# Substitutions in a minibinder against a bacterial cupin domain-containing protein

The target is a bacterial cupin domain-containing protein: MRLITQFLSFCTSLAFLITPFSIMAESGSTAGVNVEKLLETEQSWDGVFYKRYPKGTPQISVLKITVAPNTALAWHEHPIPNAGYVLSGRLTVENKTTGEKRLLKAGEVLAEMVDGAHRGYTGKEGVMLVVFYAGQKGIPLSTPAE

Starting minibinder: QDSPADNAFYGQFQIAQTEMGNLSAATLREYAKKFMRIAKKEGVSEKNLKYFAEYYEQAIEKAAERERAEQQ

Predicted structure:
């Protein structure tokens, strides 16, 4: 009886090790929510005003795009508004007509061109980005441009 | 994928692939024609041009089948 009682006491001590819920609250007034506005615009990054949203059936698309280092995408156009968020790496976007360029880094957002030829390309770093398209059912997200 | 043109158009093609199931046969024919013309002009390899063309042909046929079924 005494040997069994001491053995149960050791098991009980181990049980105490698995139940502690330690809340390490910092003293302070930090709110549980933080908001940062990354984009609000009526113009694409090259200064051209957006015309309007598509009139047909809305179709939202979200693409995650990874581009290897030293890679250029094809020249293309979008018929619908879209915005890109850089998750990691760097991307340079280029307006084909004007030659204007914009460098984007991780955490930055781009308001993309509509109805204008552009491309993205990478240097020594690749890029991973998420693109939100405010599209219309039956209309492609992009087409190659000359 | 060995040349810059191959990499660029393969990337553009992957984006197009994500939405082909939701496009009409007429829209696919129009966009395929433009895609193939520009890809060829920009020097995409014959291997990748063949791949793109075959993929578009299958997607257009599938879209036409959906449209016939919806009209039944």
């Amino acid at each position: 009886m005494r040997l069994i009682t001491q053995f149960l006491s050791f098991c009980t001590s181990l049980a105490f090790l698995i139940t502690p819920f330690s809340i390490m609250a910092e003293s302070g007034s930090t709110a549980g929510v933080n908001v940062e506005k990354l984009l609000e615009t009526e113009q694409s990054w090259d200064g051209v005003f957006y015309k309007r949203y598509p009139k047909g059936t809305p179709q939202i698309s979200v693409l995650k795009i990874t581009v290897a280092p030293n890679t250029a995408l094809a020249w293309h156009e979008h018929p619908i508004p879209n915005a890109g968020y850089v998750l990691s790496g760097r991307l340079t976007v280029e307006n084909k007509t004007t030659g204007e360029k914009r460098l984007l880094k991780a955490g930055e957002v781009l308001a993309e061109m509509v109805d204008g030829a552009h491309r993205g390309y990478t240097g020594k770093e690749g890029v991973m980005l998420v693109v939100f398209y405010a599209g219309q059912k039956g209309i492609p997200l992009s087409t190659p441009a000359e | 994928q060995d040349s810059p043109a191959d990499n660029a158009f393969y990337g553009q093609f992957q984006i197009a692939q994500t939405e082909m199931g939701n496009l009409s046969a007429a829209t696919l024919r129009e966009y395929a024609k433009k895609f193939m013309r520009i890809a060829k002009k920009e020097g995409v390899s014959e291997k990748n041009l063949k791949y793109f063309a075959e993929y578009y042909e299958q997607a257009i046929e599938k879209a036409a089948e959906r449209e016939r079924a919806e009209q039944q």

All structures and outcomes here are computed, not measured, so real binding may differ.

Round 1. A8L/F9L/K41R scores far below the starting design. On the binder's first helix, L8 adds a contact with the target's A72, but L9 loses the phenylalanine's hold on target A74 and P144. On the second helix, R41 fails to keep the salt bridge to target E146. Either loss could contribute.

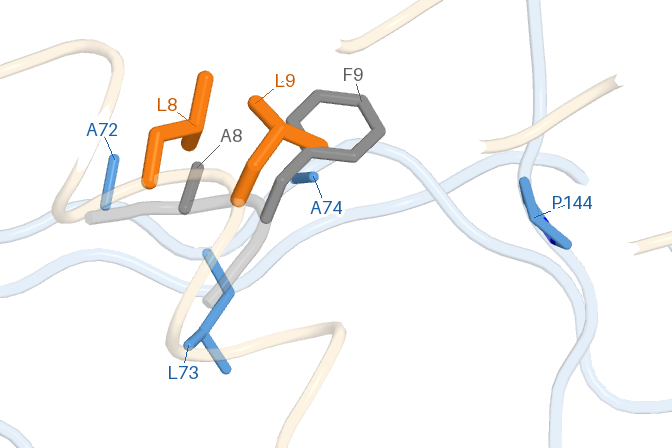
A8L and F9L near target A72, L73, A74 and P144, with old side chains gray, new ones orange and target residues blue. Each close-up shows one of several predicted models, with close polar atoms joined by dashes; some don't hold up in repeat predictions, and the text doesn't count them.

Round 2. E19F/F35L/K41M leaves predicted binding about the same, so the starting design stays. Binder F19 still rests against the target's P140 and L141 but cannot hydrogen-bond to the L141 backbone as glutamate did. L35 keeps the contact with target P144, while M41 gives up the salt bridge. A new hydrogen bond from binder N22 to target Q59 may offset these losses.

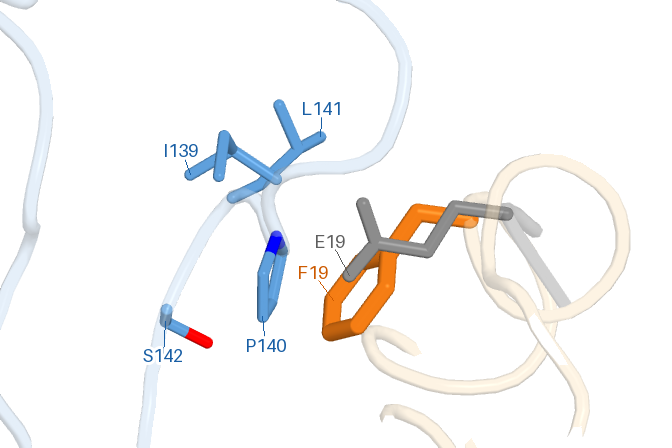
E19F beside target P140 and L141.

Round 3. A8S/N22D/T27Y/F35K is expected to be a much weaker binder than the starting design. The model cannot place it reliably, so its contacts are unknown. Plausibly, tyrosine is too large where binder T27 met the target's P140, or lysine too polar where F35 met target P144.

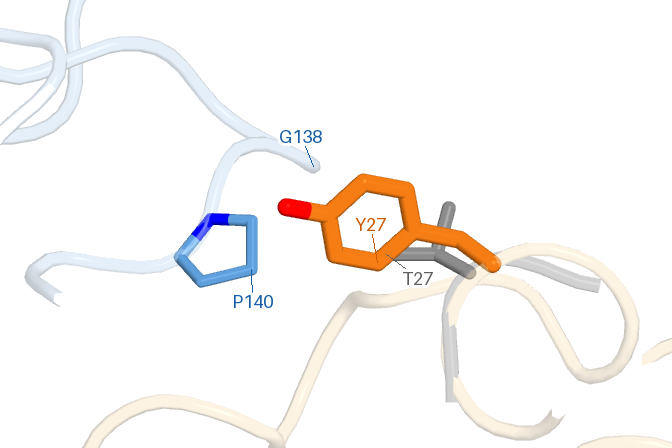
T27Y near target G138 and P140, with the variant laid onto the earlier design's pose.

Round 4. L23V/F35W/R37Y underperforms the starting design in silico by a wide margin. In the loop between the binder's helices, the shorter V23 touches the target's P140 but no longer G138. W35 still meets target P144, and the uncharged Y37 cannot replace arginine's salt bridge to target E146.

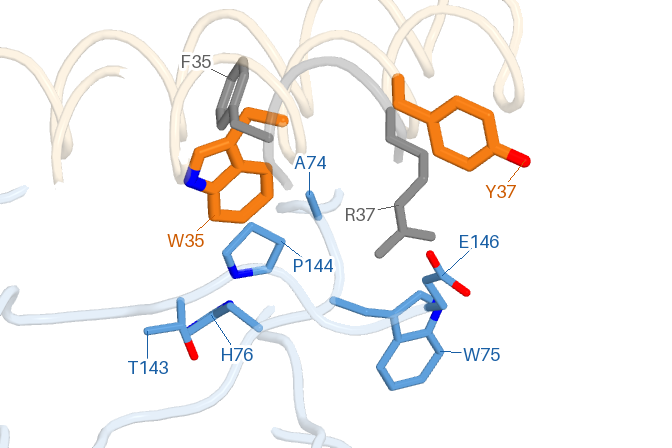
F35W and R37Y near target P144 and E146.

Round 5. E19D/Y31F/K34I is predicted to impair binding relative to the starting design. Binder D19 and F31 keep their predecessors' contacts, and I34 settles against the target's P144. The substituted positions thus offer little explanation, though elsewhere binder F9 and T27 lose touch with target P144 and P140, respectively.

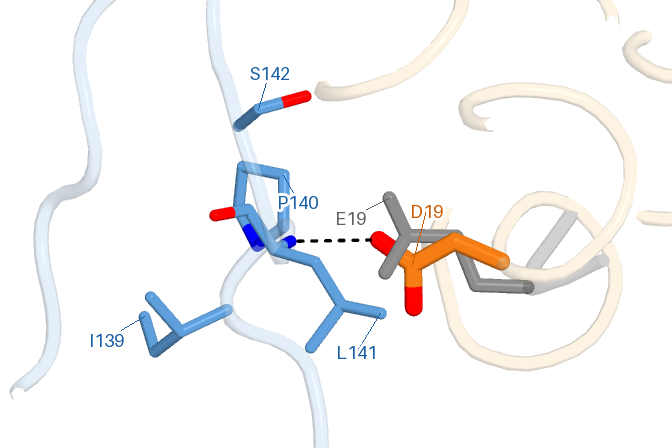
E19D beside target P140 and L141.

Round 6. N7R/E19N/N22S/K41R outperforms the starting design in silico and becomes the best design so far. Where binder N22 only grazed the target, S22 hydrogen-bonds to its Q59 and makes a backbone-to-backbone bond with its G138. N19 keeps the bond to the target's L141 backbone, R41 holds target E146 by both salt bridge and backbone hydrogen bond, and R7 brushes target N70 and T71. The added polar contacts probably help, but no substitution can be credited alone. All four carry forward.

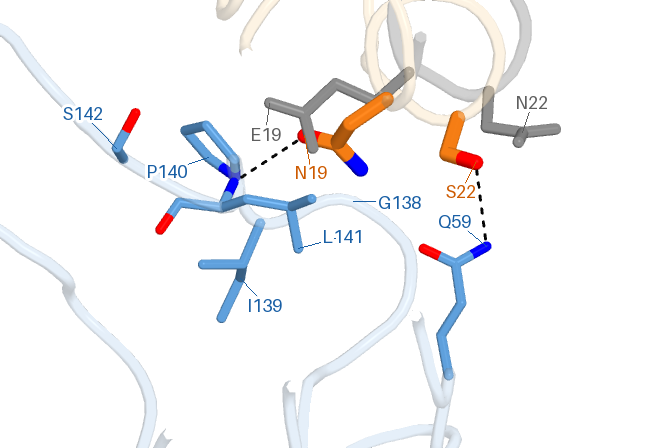
E19N and N22S near target Q59, G138, P140 and L141.

Round 7. Q12Y/I38V/R41K scores level with the best design so far and is not kept. Binder Y12 spans the target's A74, H76, S142 and P144, adding backbone hydrogen bonds that glutamine lacked. V38 keeps isoleucine's contacts, but K41 lets go of target E146. A gain on one helix may cancel a loss on the other.

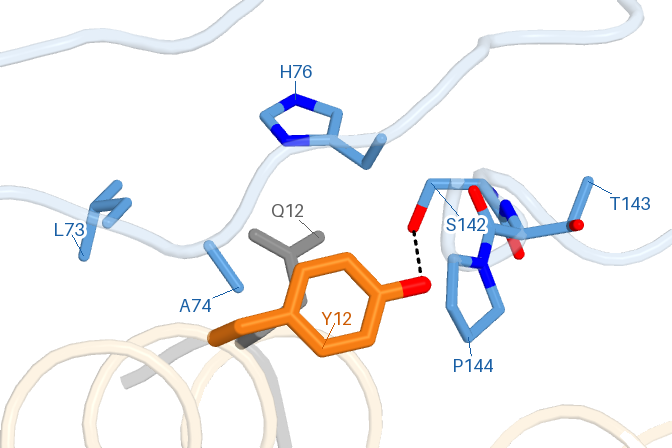
Q12Y among target A74, H76, S142 and P144.

Round 8. With A8V/I15P/L23S, predicted binding is much weaker than for the best design so far. Binder V8 touches the same residues as alanine. P15 loses the target's I65, and proline, lacking an amide hydrogen, may distort the helix. S23 trades leucine's nonpolar contact with target G138, I139 and P140 for a hydrogen bond to the G138 backbone.

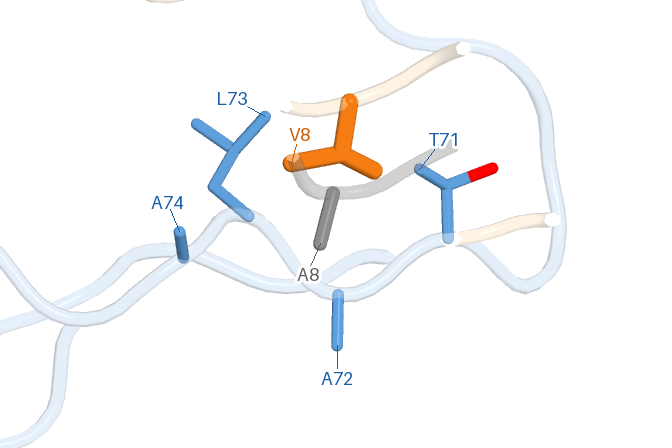
A8V beside target L73 and A74.

Round 9. A8E/I15M/F35H/R41W scores far below the best design so far. Binder E8 brings a charge against the target's nonpolar A72, L73 and A74, while M15 shifts from target I65 to L63. H35 stays on target P144, but W41 loses both polar links to E146. Binder Q12 and N19 also lose hydrogen bonds, so the cost may be widely spread.

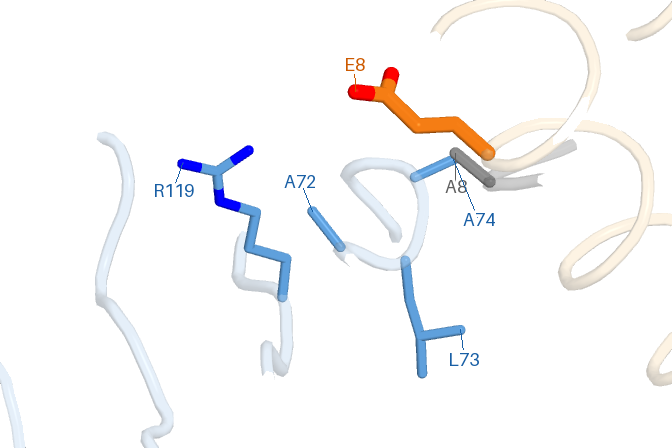
A8E near target A72, L73 and A74.

Round 10. L23E/K34L/R37K is predicted to impair binding sharply. Binder E23 keeps only P140 of leucine's three target partners, suggesting that a carboxylate suits this nonpolar stretch poorly. L34 cannot make lysine's hydrogen bond to the target's P144 backbone, and K37, though still positive, loses the salt bridge to target E146.

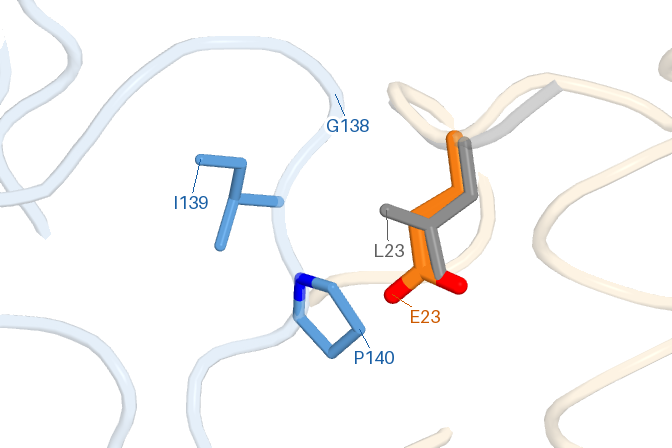
L23E beside target G138, I139 and P140.

Round 11. K34L/F35A/R37E/I38L performs about as well in silico as the best design so far, which stays. Binder L34 loses its hydrogen bond, A35 hardly reaches the target's P144, and E37 abandons target E146. L38, however, lies along target P144, A145 and E146, and binder Q12 and Y31 now touch P144. Nonpolar contact may compensate, and the R37 salt bridge appears dispensable here.

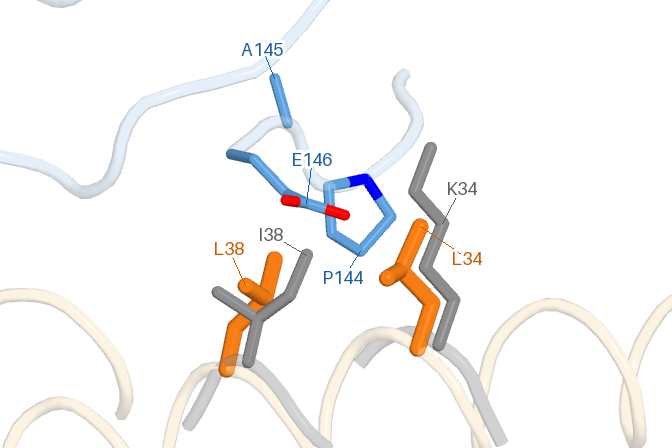
I38L and K34L along target P144, A145 and E146.

Round 12. A8V/F9M/R37Y/R41M is expected to bind far more weakly than the best design so far. Binder V8 exchanges the target's L73 for A72, and M9 only skims target A74, which phenylalanine touched steadily. Neither Y37 nor M41 engages target E146. Both ends of the interface seem to loosen together.

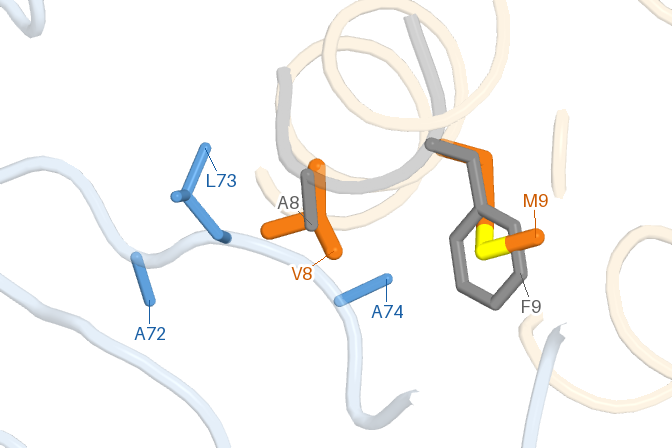
A8V and F9M near target A72, L73 and A74.

Round 13. A8S/F9M/I15Y/S22I heavily underperforms the best design so far in silico. Binder Y15 reaches beyond the target's I65 to L63, H78, Y133 and S142, and hydrogen-bonds to Y133. However, S8 swaps nonpolar contacts for a bond to the target's A72 backbone, M9 slips from target A74, and I22 loses the bonds to target Q59 and G138. More contact at one position need not make a better design.

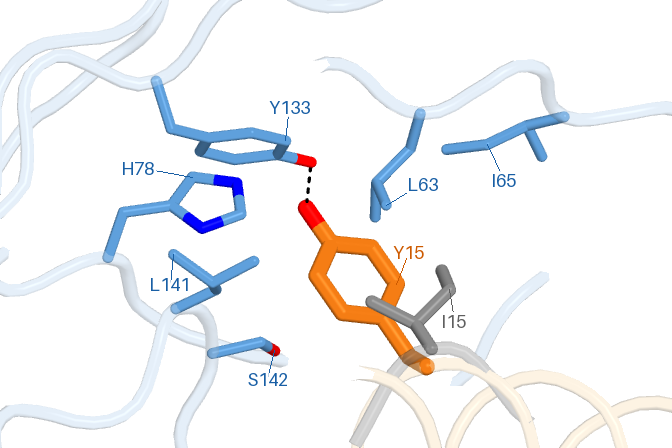
I15Y among target L63, I65, H78, Y133 and S142.

Round 14. A8G/Q12Y/M20F is predicted to improve binding, and all three substitutions carry forward as the best design so far. Binder G8 replaces alanine's side-chain contacts with a backbone-to-backbone hydrogen bond to the target's A74, perhaps because glycine allows a close approach. Y12 again bridges two target loops, at A74 and H76 and at S142 to P144, hydrogen-bonding to S142 and the T143 backbone. Unlike in round 7, binder R41 remains on target E146. F20, like the methionine it replaces, makes no lasting contact, so its role is unclear.

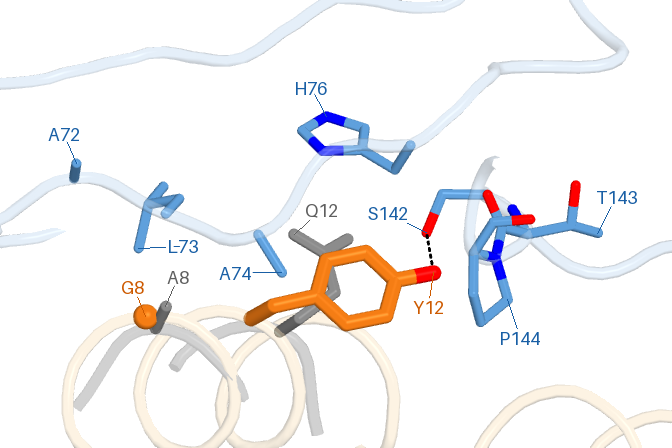
Q12Y and A8G near target A74, H76, S142 and P144.

Round 15. N19S/S22N/I38V/R41K scores below the new best design so far. Binder N22 keeps the bond to the target's Q59 and adds bonds to its G138 and I139 backbone. But the shorter S19 loses the hydrogen bond to target L141, V38 loses target P144, and K41 again releases target E146. These losses apparently outweigh the gain.

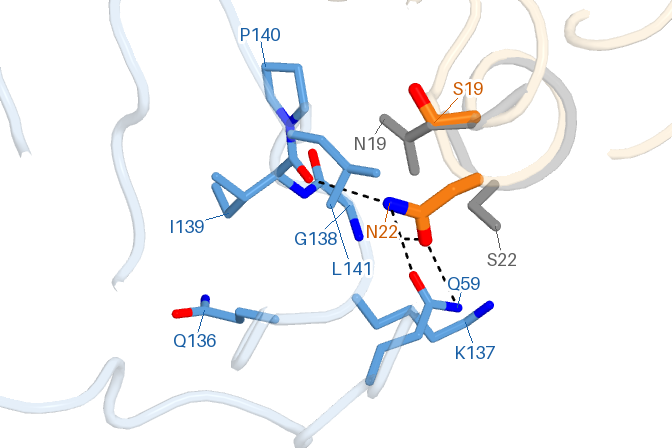
S22N and N19S near target Q59, G138, I139 and L141.

Round 16. For P4K/F9L/I15G/R37S, predicted binding is far weaker than for the best design so far. Binder position 4 stays off the target, and L9 retains target A74. G15 has no side chain to reach target I65 and may destabilize the helix, while S37 loses the salt bridge to target E146.

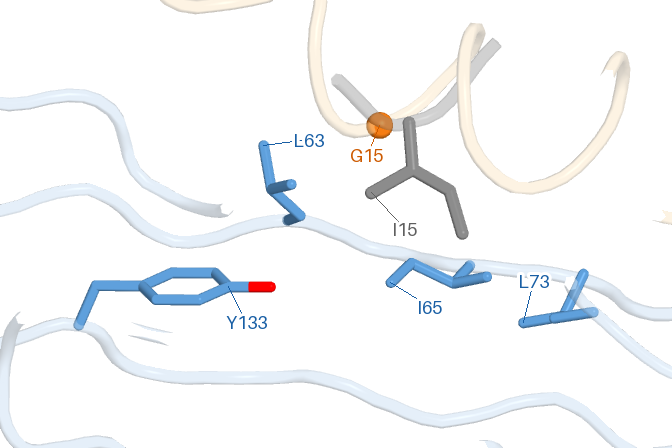
I15G near target L63 and I65.

Round 17. G8A/F9T/Y12R/I15E underperforms the best design so far in silico. Binder A8 keeps the backbone bond to the target's A74, so that bond does not require glycine. T9 only grazes target A74, and R12 loses tyrosine's contacts with target T143 and P144. E15 hydrogen-bonds to target Y133 and S142 but leaves I65. Polar bonds seem a poor exchange for the lost nonpolar contact.

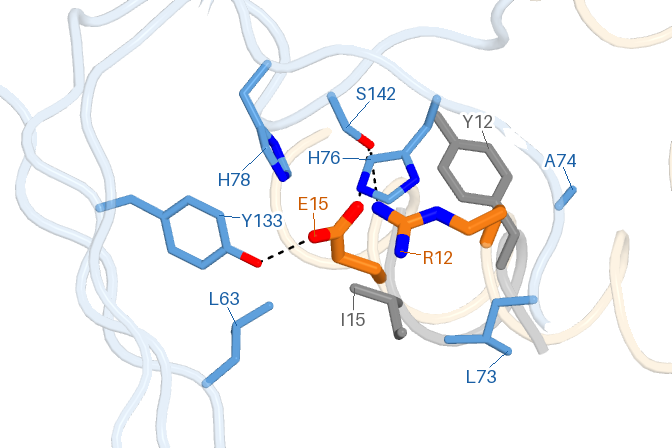
Y12R and I15E near target L63, H76, Y133 and S142.

Round 18. I15L/A16L/L23V/F35I is expected to be a much weaker binder than the best design so far. Binder L15 and I35 keep their contacts, but V23 again holds only the target's P140. The larger L16 meets target S142 while binder Y12 loses its contact and hydrogen bond there, which suggests crowding.

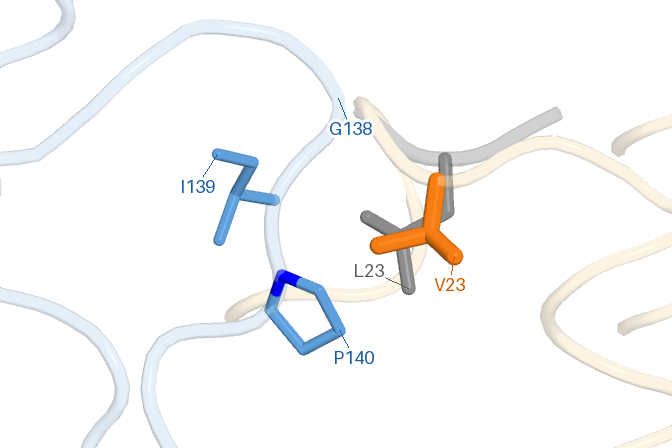
L23V beside target G138, I139 and P140.

Round 19. G8D/A16E/F35W scores below the best design so far. Binder D8 keeps the backbone bond to the target's A74 but sets a charge against nonpolar A72 and A74. E16 makes little contact, and W35 stays on target P144. Elsewhere, binder R41 comes near target K96, where like charges may repel.

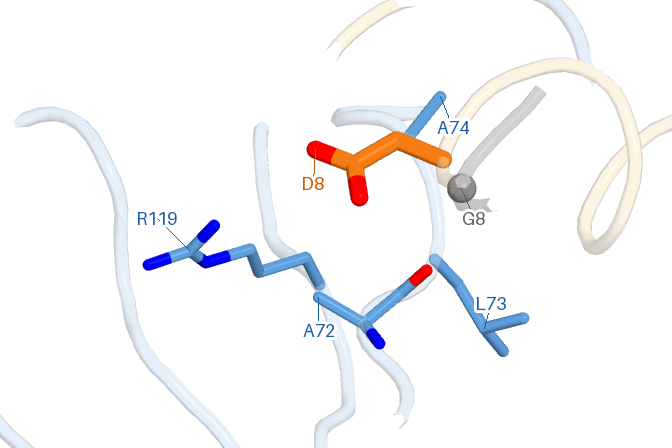
G8D near target A72, L73 and A74.

The best design overall comes from round 14 and carries N7R/A8G/Q12Y/E19N/M20F/N22S/K41R. It scores far above the starting design, and its interface is modelled with confidence.

Final sequence: QDSPADRGFYGYFQIAQTNFGSLSAATLREYAKKFMRIAKREGVSEKNLKYFAEYYEQAIEKAAERERAEQQ

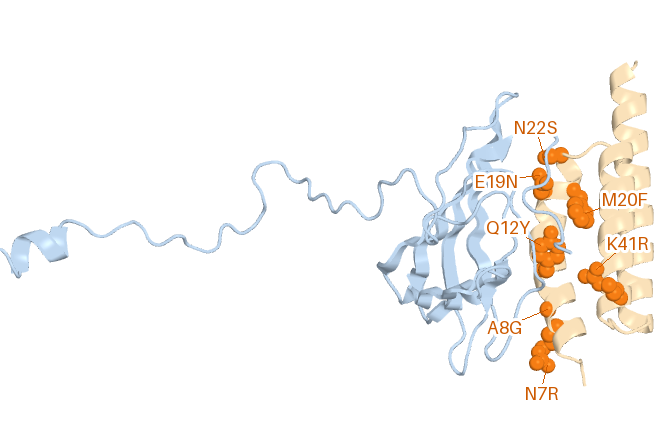
The whole final complex, with the target pale blue, the binder pale orange and side chains that differ from the start as orange spheres.

Because substitutions always came in groups, the preferences at single positions are inferences. The predictions favor a binder that follows the target's loop from G138 to E146 while its first helix also holds target A74, H76 and I65.

On that helix, they favor glycine or alanine at position 8, close to target A74, with F9 alongside. Y12 offers a ring and a hydroxyl to bridge the two target loops, and I15 supplies nonpolar contact with target I65. Position 16 seems best kept small. N19 and S22 provide compact hydrogen-bonding groups for the target's L141 backbone and Q59. In the binder's loop, L23 covers target G138 to P140.

On the second helix, T27, Y31 and a nonpolar residue at 38 follow the target from P140 to E146, and arginine at 41 holds E146 more often than lysine does. Positions 34, 35 and 37 appear more forgiving, since all three changed in round 11 without a net cost.

The predictions argue against larger or charged side chains at binder position 8, shorter or polar ones at 23, and replacing F9 or I15. Every variant with one of these changes scores lower, even when it gains contacts.